Designing a minibinder for a Chloroflexota cupin

The binder covers a broad surface of a cupin type-2 domain-containing protein from Chloroflexota, spanning several strands, their connecting loops and a short helical turn. It is a 72-residue minibinder. Every structure and binding outcome described here is predicted by computation, and none is measured.

Target sequence: MPTMQYVRREQSARARSESDIFIGQVSSQMLNANPQYRVSEVAFSAGGRTKWHTHTFHQVLVITEGRGVVATEDEERHVTPGDVLYIEPGTRHWHGAEPDAAMTHLSLNGEGETSW

Starting binder sequence: VNRFRARPRFDSVEDLLAAVRQQILVFANFDPEMARQFERLLRAVERRGSDPAAFERLEDIYSERMNRYYQV

Changes are always made to the binder, and each design is compared with the working design, the best one so far.

What does D11N do, given that binder D11 forms a salt bridge with target R16? Predicted binding is about the same, and the starting design stays. N11 hydrogen-bonds to that arginine, so a neutral polar partner seems able to stand in for the charge.

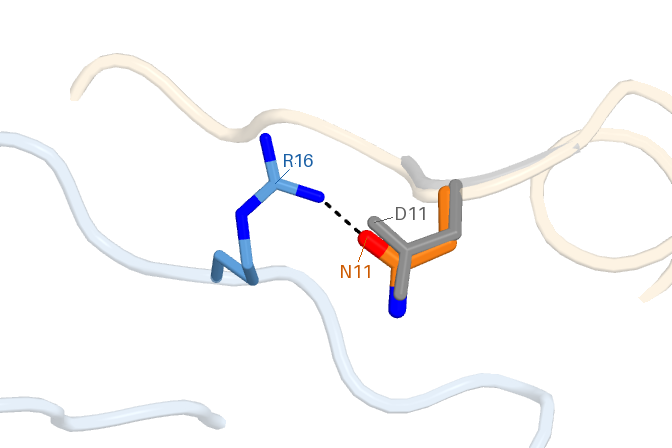
D11N is shown beside target R16, with the old side chain gray, the new one orange and the target blue. Dashes in these pictures mark polar contacts in a single prediction; some don't hold up in repeat predictions, and the text doesn't count them.

How does N2K+R3L+Y70F fare, when binder N2 contacts target W116, R3 pairs with target E113, and Y70 lies on target S28 and S40? It is expected to enhance affinity and becomes the working design. K2 adds a salt bridge to target D20, L3 rests against target E113, and F70 trades a hydrogen bond to target S28 for contact with target M30. The new charge pair or the nonpolar packing may help, but neither is isolated.

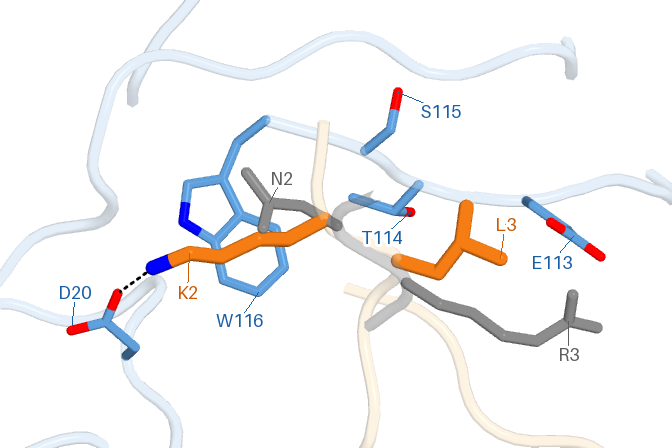
N2K and R3L are shown with target D20, E113, T114, S115 and W116.

Binder R7 makes a salt bridge with target E18, L25 grazes target Q5 to V7, and F30 covers target A33 to P35. What follows from R7M+L25K+F30W? The design is inferior by the score and is dropped. M7 keeps a backbone hydrogen bond but loses the salt bridge, K25 stays peripheral, and W30 packs against target N34 alone. Either loss could contribute.

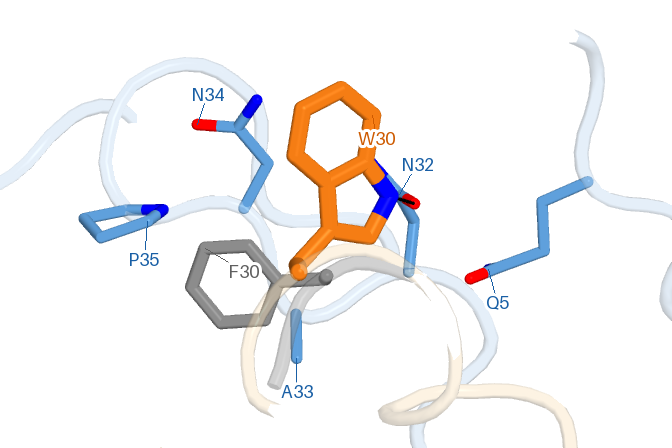
F30W is shown with target Q5 and N32 to P35.

What about L25F alone, at that light contact with target Q5, Y6 and V7? It is predicted to diminish binding sharply, so leucine stays. F25 only brushes target Q5, while binder V26 loses its backbone hydrogen bond there and binder F27 leaves target M30. The ring may unsettle how the first helix sits.

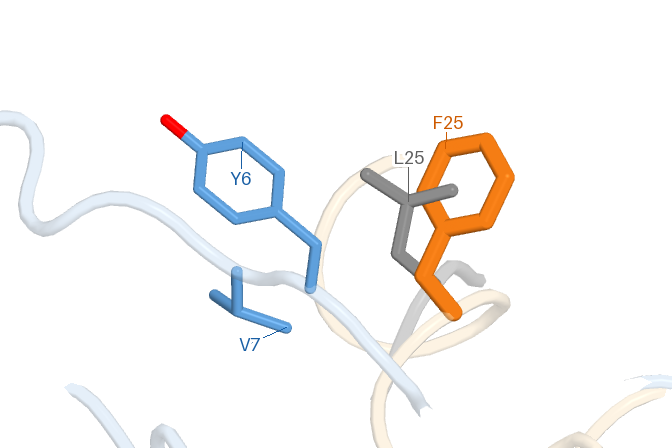
L25F is shown with target Y6 and V7.

Binder R5 skims target S19, D11 pairs with target R16, and L25 lies near target Q5 to V7. How does R5Q+D11E+L25Y compare? It is far inferior by the score and is set aside. No reliable pose emerges, so contacts cannot explain it, although the result fits the suspicion that position 25 accommodates rings poorly.

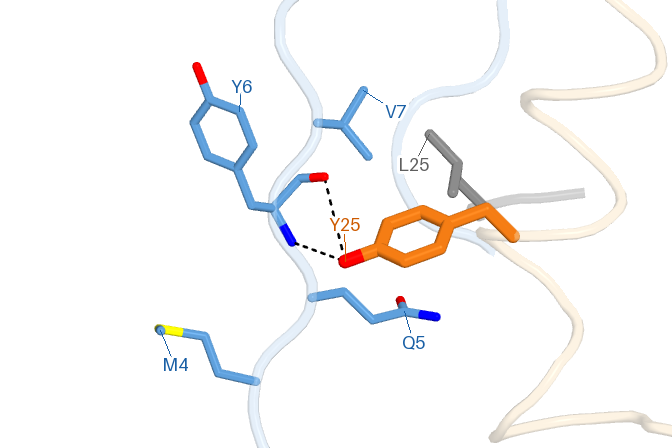
L25Y is shown with target M4 to V7.

What happens with L3I+R7D+D11T, where binder L3 touches target E113, and R7 and D11 form salt bridges with target E18 and R16? The combination is expected to reduce affinity greatly and is not kept. I3 makes only glancing contact, T11 has no stable partner, and D7 keeps its backbone bond but brings an acid alongside target E18. Losing both charge pairs is a plausible cause.

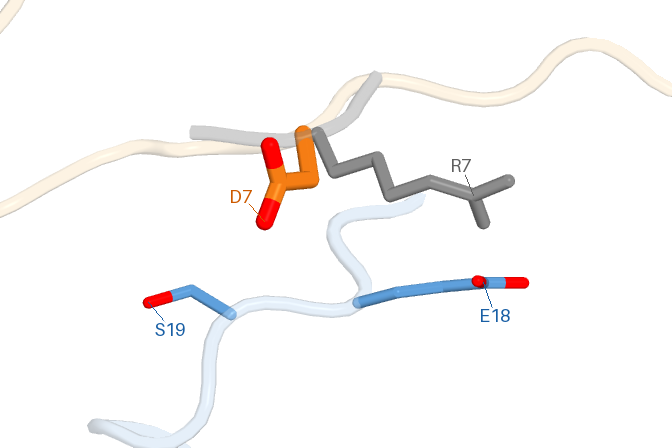
R7D is shown with target E18 and S19.

Binder A18 sits against target S12 and A13, while F27 and Y69 both lie on target M30 and A33. Where does A18F+F27S+Y69W land? Far below the working design by the score, and it is discarded. With no dependable pose, there are no contacts to interpret. Crowding at positions 18 or 69 and lost nonpolar surface at 27 are all possibilities.

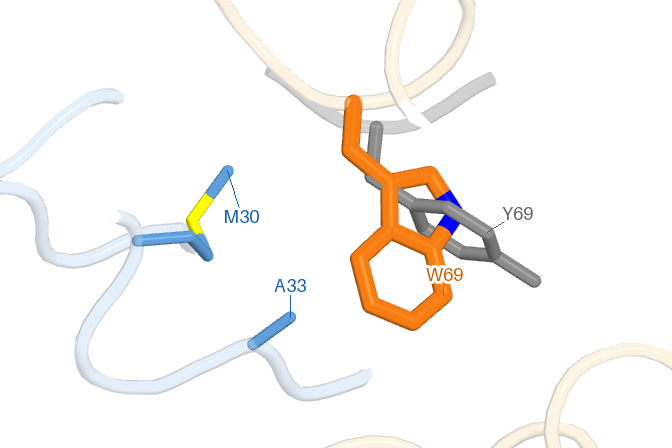
Y69W is shown with target M30 and A33.

And F27L+M66Q, which alters two binder residues resting on target M30? A large reduction in affinity is expected, so neither change is carried forward. L27 only grazes target Q5 and A33, and Q66 scarcely reaches target M30. That methionine probably favors ample nonpolar cover, which a smaller leucine and a polar glutamine together fail to supply.

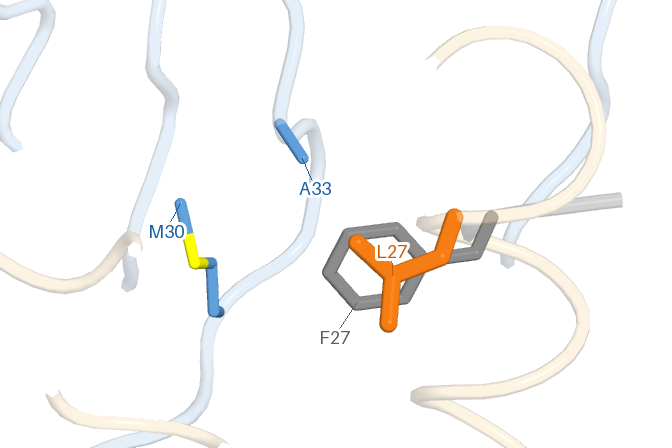
F27L is shown with target M30 and A33.

Binder D15 hardly meets target S12 and A13, and the terminal V72 leans on target F22. What is the effect of D15N+V72I? The pair is predicted to boost binding and joins the working design. N15 hydrogen-bonds to the backbone of target S12 and R14, and I72 reaches target V42 as well as F22. An amide can donate hydrogen bonds that aspartate cannot, and isoleucine fills more nonpolar space, so either may be responsible.

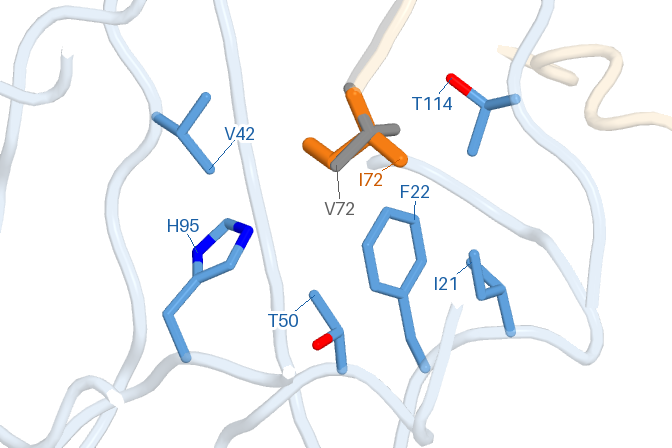
V72I is shown with target I21, F22, V42, T50, H95 and T114.

Does R68D matter, when binder R68 has no lasting contact with the target? The two designs are about level by the score, and arginine stays. D68 comes just within reach of target R38 without forming a salt bridge, suggesting that this position contributes little.

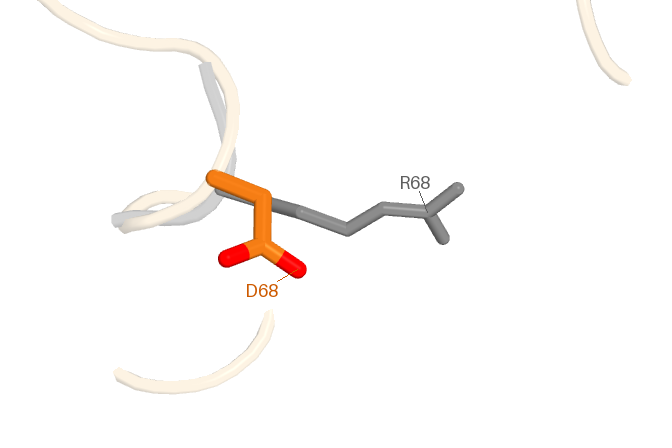
R68D is shown with no target residue close enough to draw.

Binder R7 lies along target E18, D11 pairs with target R16, and F30 spans target A33 to P35. How does R7Y+D11A+F30L turn out? It is predicted to diminish binding substantially and is dropped. Y7 retains only the backbone bond, A11 has no steady partner, and L30 misses target P35. Several losses may add up.

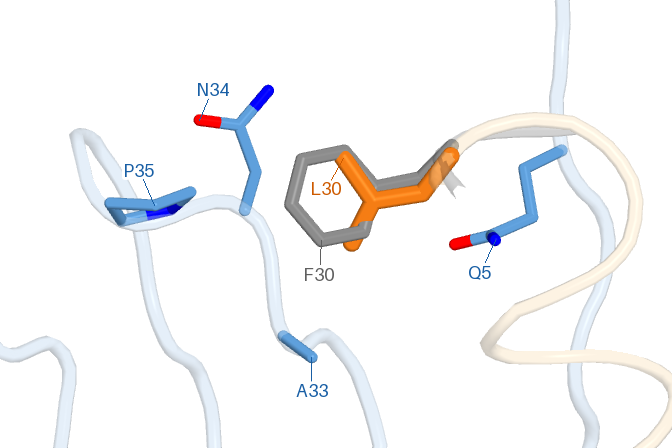
F30L is shown with target Q5, A33, N34 and P35.

What comes of L3F+F30I+F70L, with binder L3 skimming target E113 to W116, F30 on target A33 to P35, and F70 on target S28, M30 and S40? Expected affinity is essentially unchanged, and the working design stands. F3 settles on target S115, I30 keeps only target A33, and L70 just brushes target M30. Gains, including binder I72 against target H53 and T114, may offset the lost ring contacts.

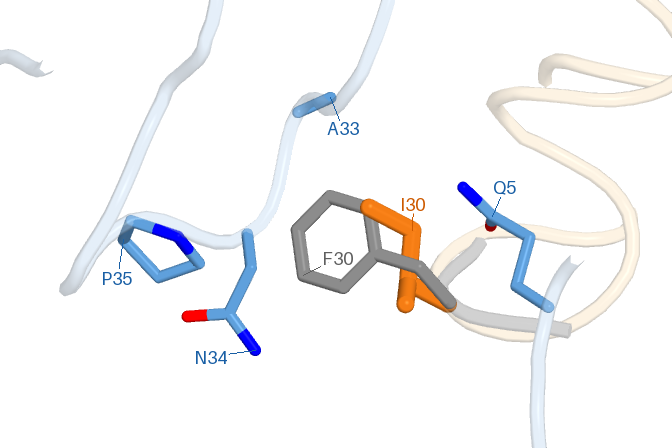
F30I is shown with target Q5, A33, N34 and P35.

Binder F10 rests on target A15, L3 skims the target's last residues, and F70 covers target S28, M30 and S40. What does L3K+F10S+F70Y bring? This design is markedly inferior by the score and is rejected. Its placement is too uncertain to assign contacts. The starting design has Y70 and a positive residue at 3, which casts suspicion on F10S without isolating it.

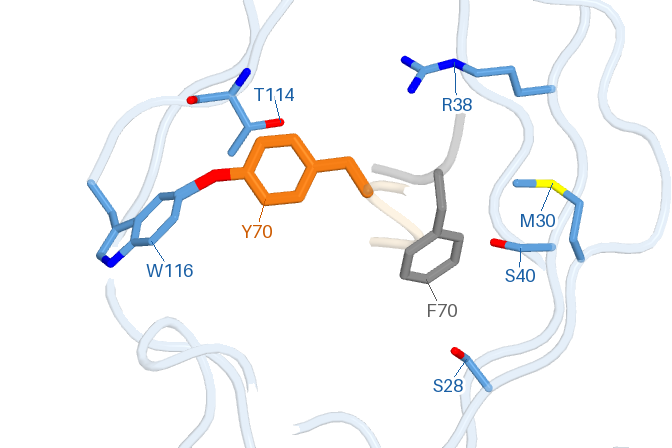
F70Y is shown with target S28, M30, R38, S40, T114 and W116.

How does R9E+R68L+I72R perform, when binder R9 runs beside target R16 and E18, R68 has no regular partner, and I72 nestles against target F22 and V42? It is expected to reduce affinity steeply and is not adopted. E9 forms a salt bridge with target R16 but sits near the like charge of target E18, L68 stays unengaged, and R72 pairs with target E111. The new salt bridges apparently cannot make up for repulsion and a vacated nonpolar pocket.

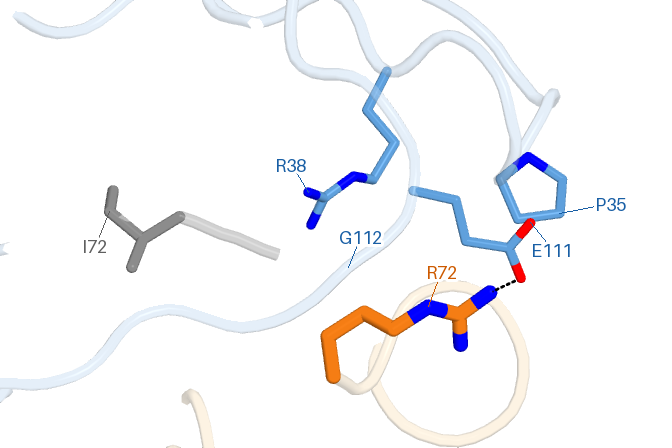
I72R is shown with target P35, R38, E111 and G112, the old binder laid onto the new pose.

Binder R5 now has no stable contact, while I72 touches target F22 and V42. What of R5K+I72H? Binding is predicted to diminish greatly, and both changes are dropped. Neither new residue holds a target contact, and binder R7 loses its backbone bond to target E18. As with arginine, removing the aliphatic side chain at 72 is the likelier cause.

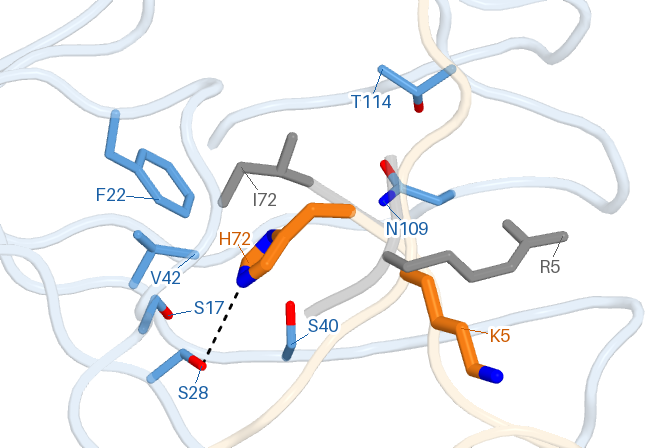
I72H and R5K are shown with target S17, F22, S28, S40, V42, N109 and T114.

What does F10D do by itself, replacing the binder ring that lies on target A15? The result is far inferior by the score, so phenylalanine stays. D10 finds no steady partner, the pose shifts, and binder K2 loses target D20 and W116. Together with the serine design, this suggests that the nonpolar ring helps position the binder's whole N-terminal stretch.

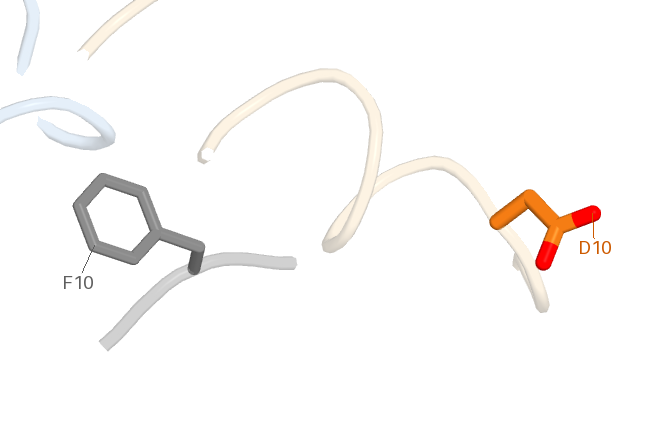
F10D is shown with the old binder laid onto the new pose and no target residue close enough to draw.

Binder Y69 packs against target M30 and A33, and I72 against target F22 and V42. How does Y69F+I72V compare? It is expected to reduce affinity and is left behind. F69 keeps target M30 but loses A33, while V72 touches target I21 and F22 but falls short of V42. The smaller side chains probably fit less fully, though their effects cannot be separated.

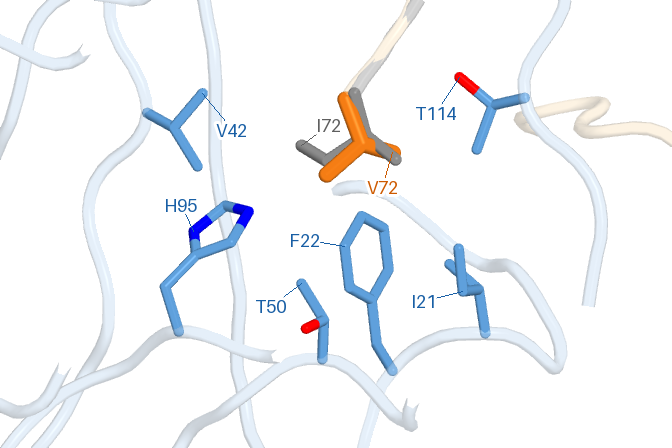
I72V is shown with target I21, F22, V42, T50, H95 and T114.

What results from R7K, where binder R7 lies against target E18 and shares a backbone hydrogen bond with it? Predicted binding holds about steady, and R7 remains. K7 preserves both contacts, so either long, positive side chain appears to serve.

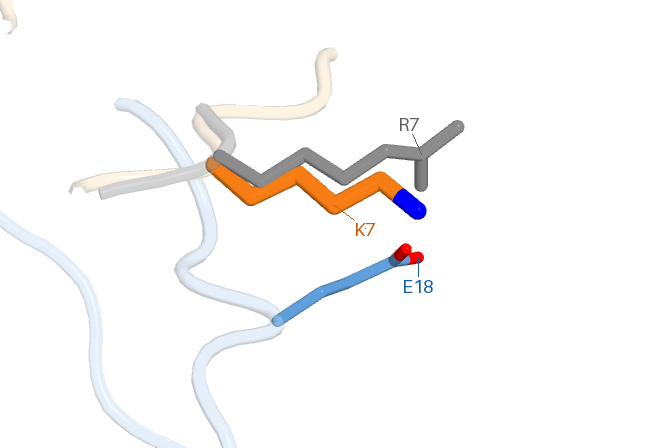
R7K is shown with target E18.

Binder P8, in the short strand, only brushes target A15 and R16. What does P8F do? It is superior by the score and becomes the working design. F8 packs against target A15 and S17, and binder R5 regains a backbone hydrogen bond to target S19. The ring likely covers surface that proline leaves open, and removing proline's backbone constraint may also suit the strand.

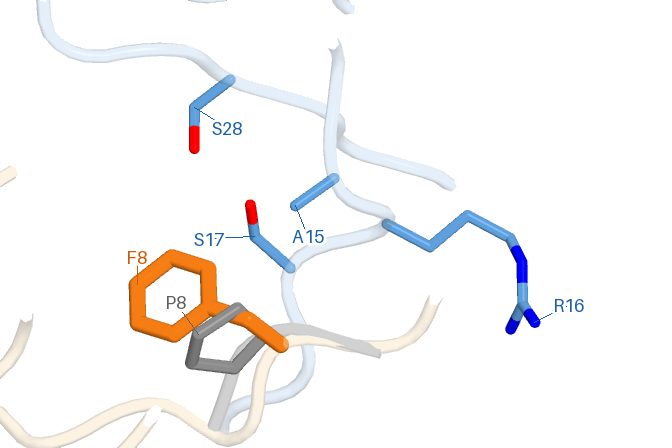
P8F is shown with target A15, R16, S17 and S28.

The best design overall carries N2K+R3L+P8F+D15N+Y70F+V72I. It is far superior to the start by the score, and its interface is predicted with confidence.

Final binder sequence: VKLFRARFRFDSVENLLAAVRQQILVFANFDPEMARQFERLLRAVERRGSDPAAFERLEDIYSERMNRYFQI

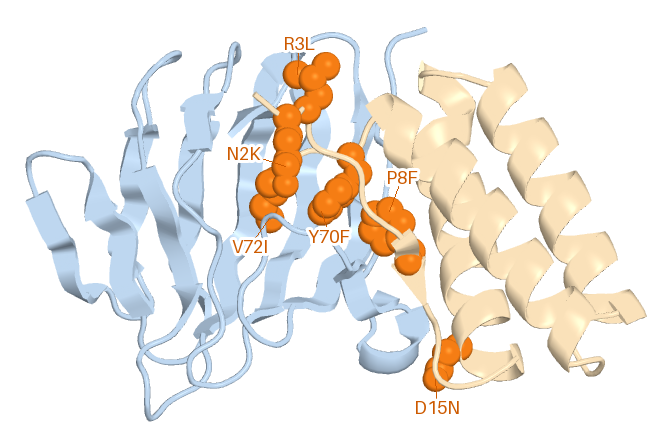
The whole final complex is shown with the target pale blue, the binder pale orange and the side chains that differ from the start as orange spheres.

The predictions favor a binder that pairs its backbone with target R16 and E18 and covers nearby target A15 with phenylalanines at binder positions 8 and 10, the side chains best supported by single changes. Alongside them, position 7 accepts arginine or lysine, and position 11 aspartate or asparagine. Binder K2, L3 and N15 accompany gains, though none is tested alone.

They also favor nonpolar cover over target M30 and A33, supplied by binder V26, F27, M66 and Y69, with binder Q22 and Q23 hydrogen-bonding nearby. Binder position 72 does best with isoleucine, reaching into the pocket around target F22 and V42. Positions 30 and 70 appear more forgiving, accepting aliphatic residues in one combination.

The predictions disfavor a ring at binder position 25, a small polar residue at 10, and a charged or polar residue at 72. They also weigh against removing the polar partners at 7 and 11 together, and against thinning the nonpolar cover at 27 and 66.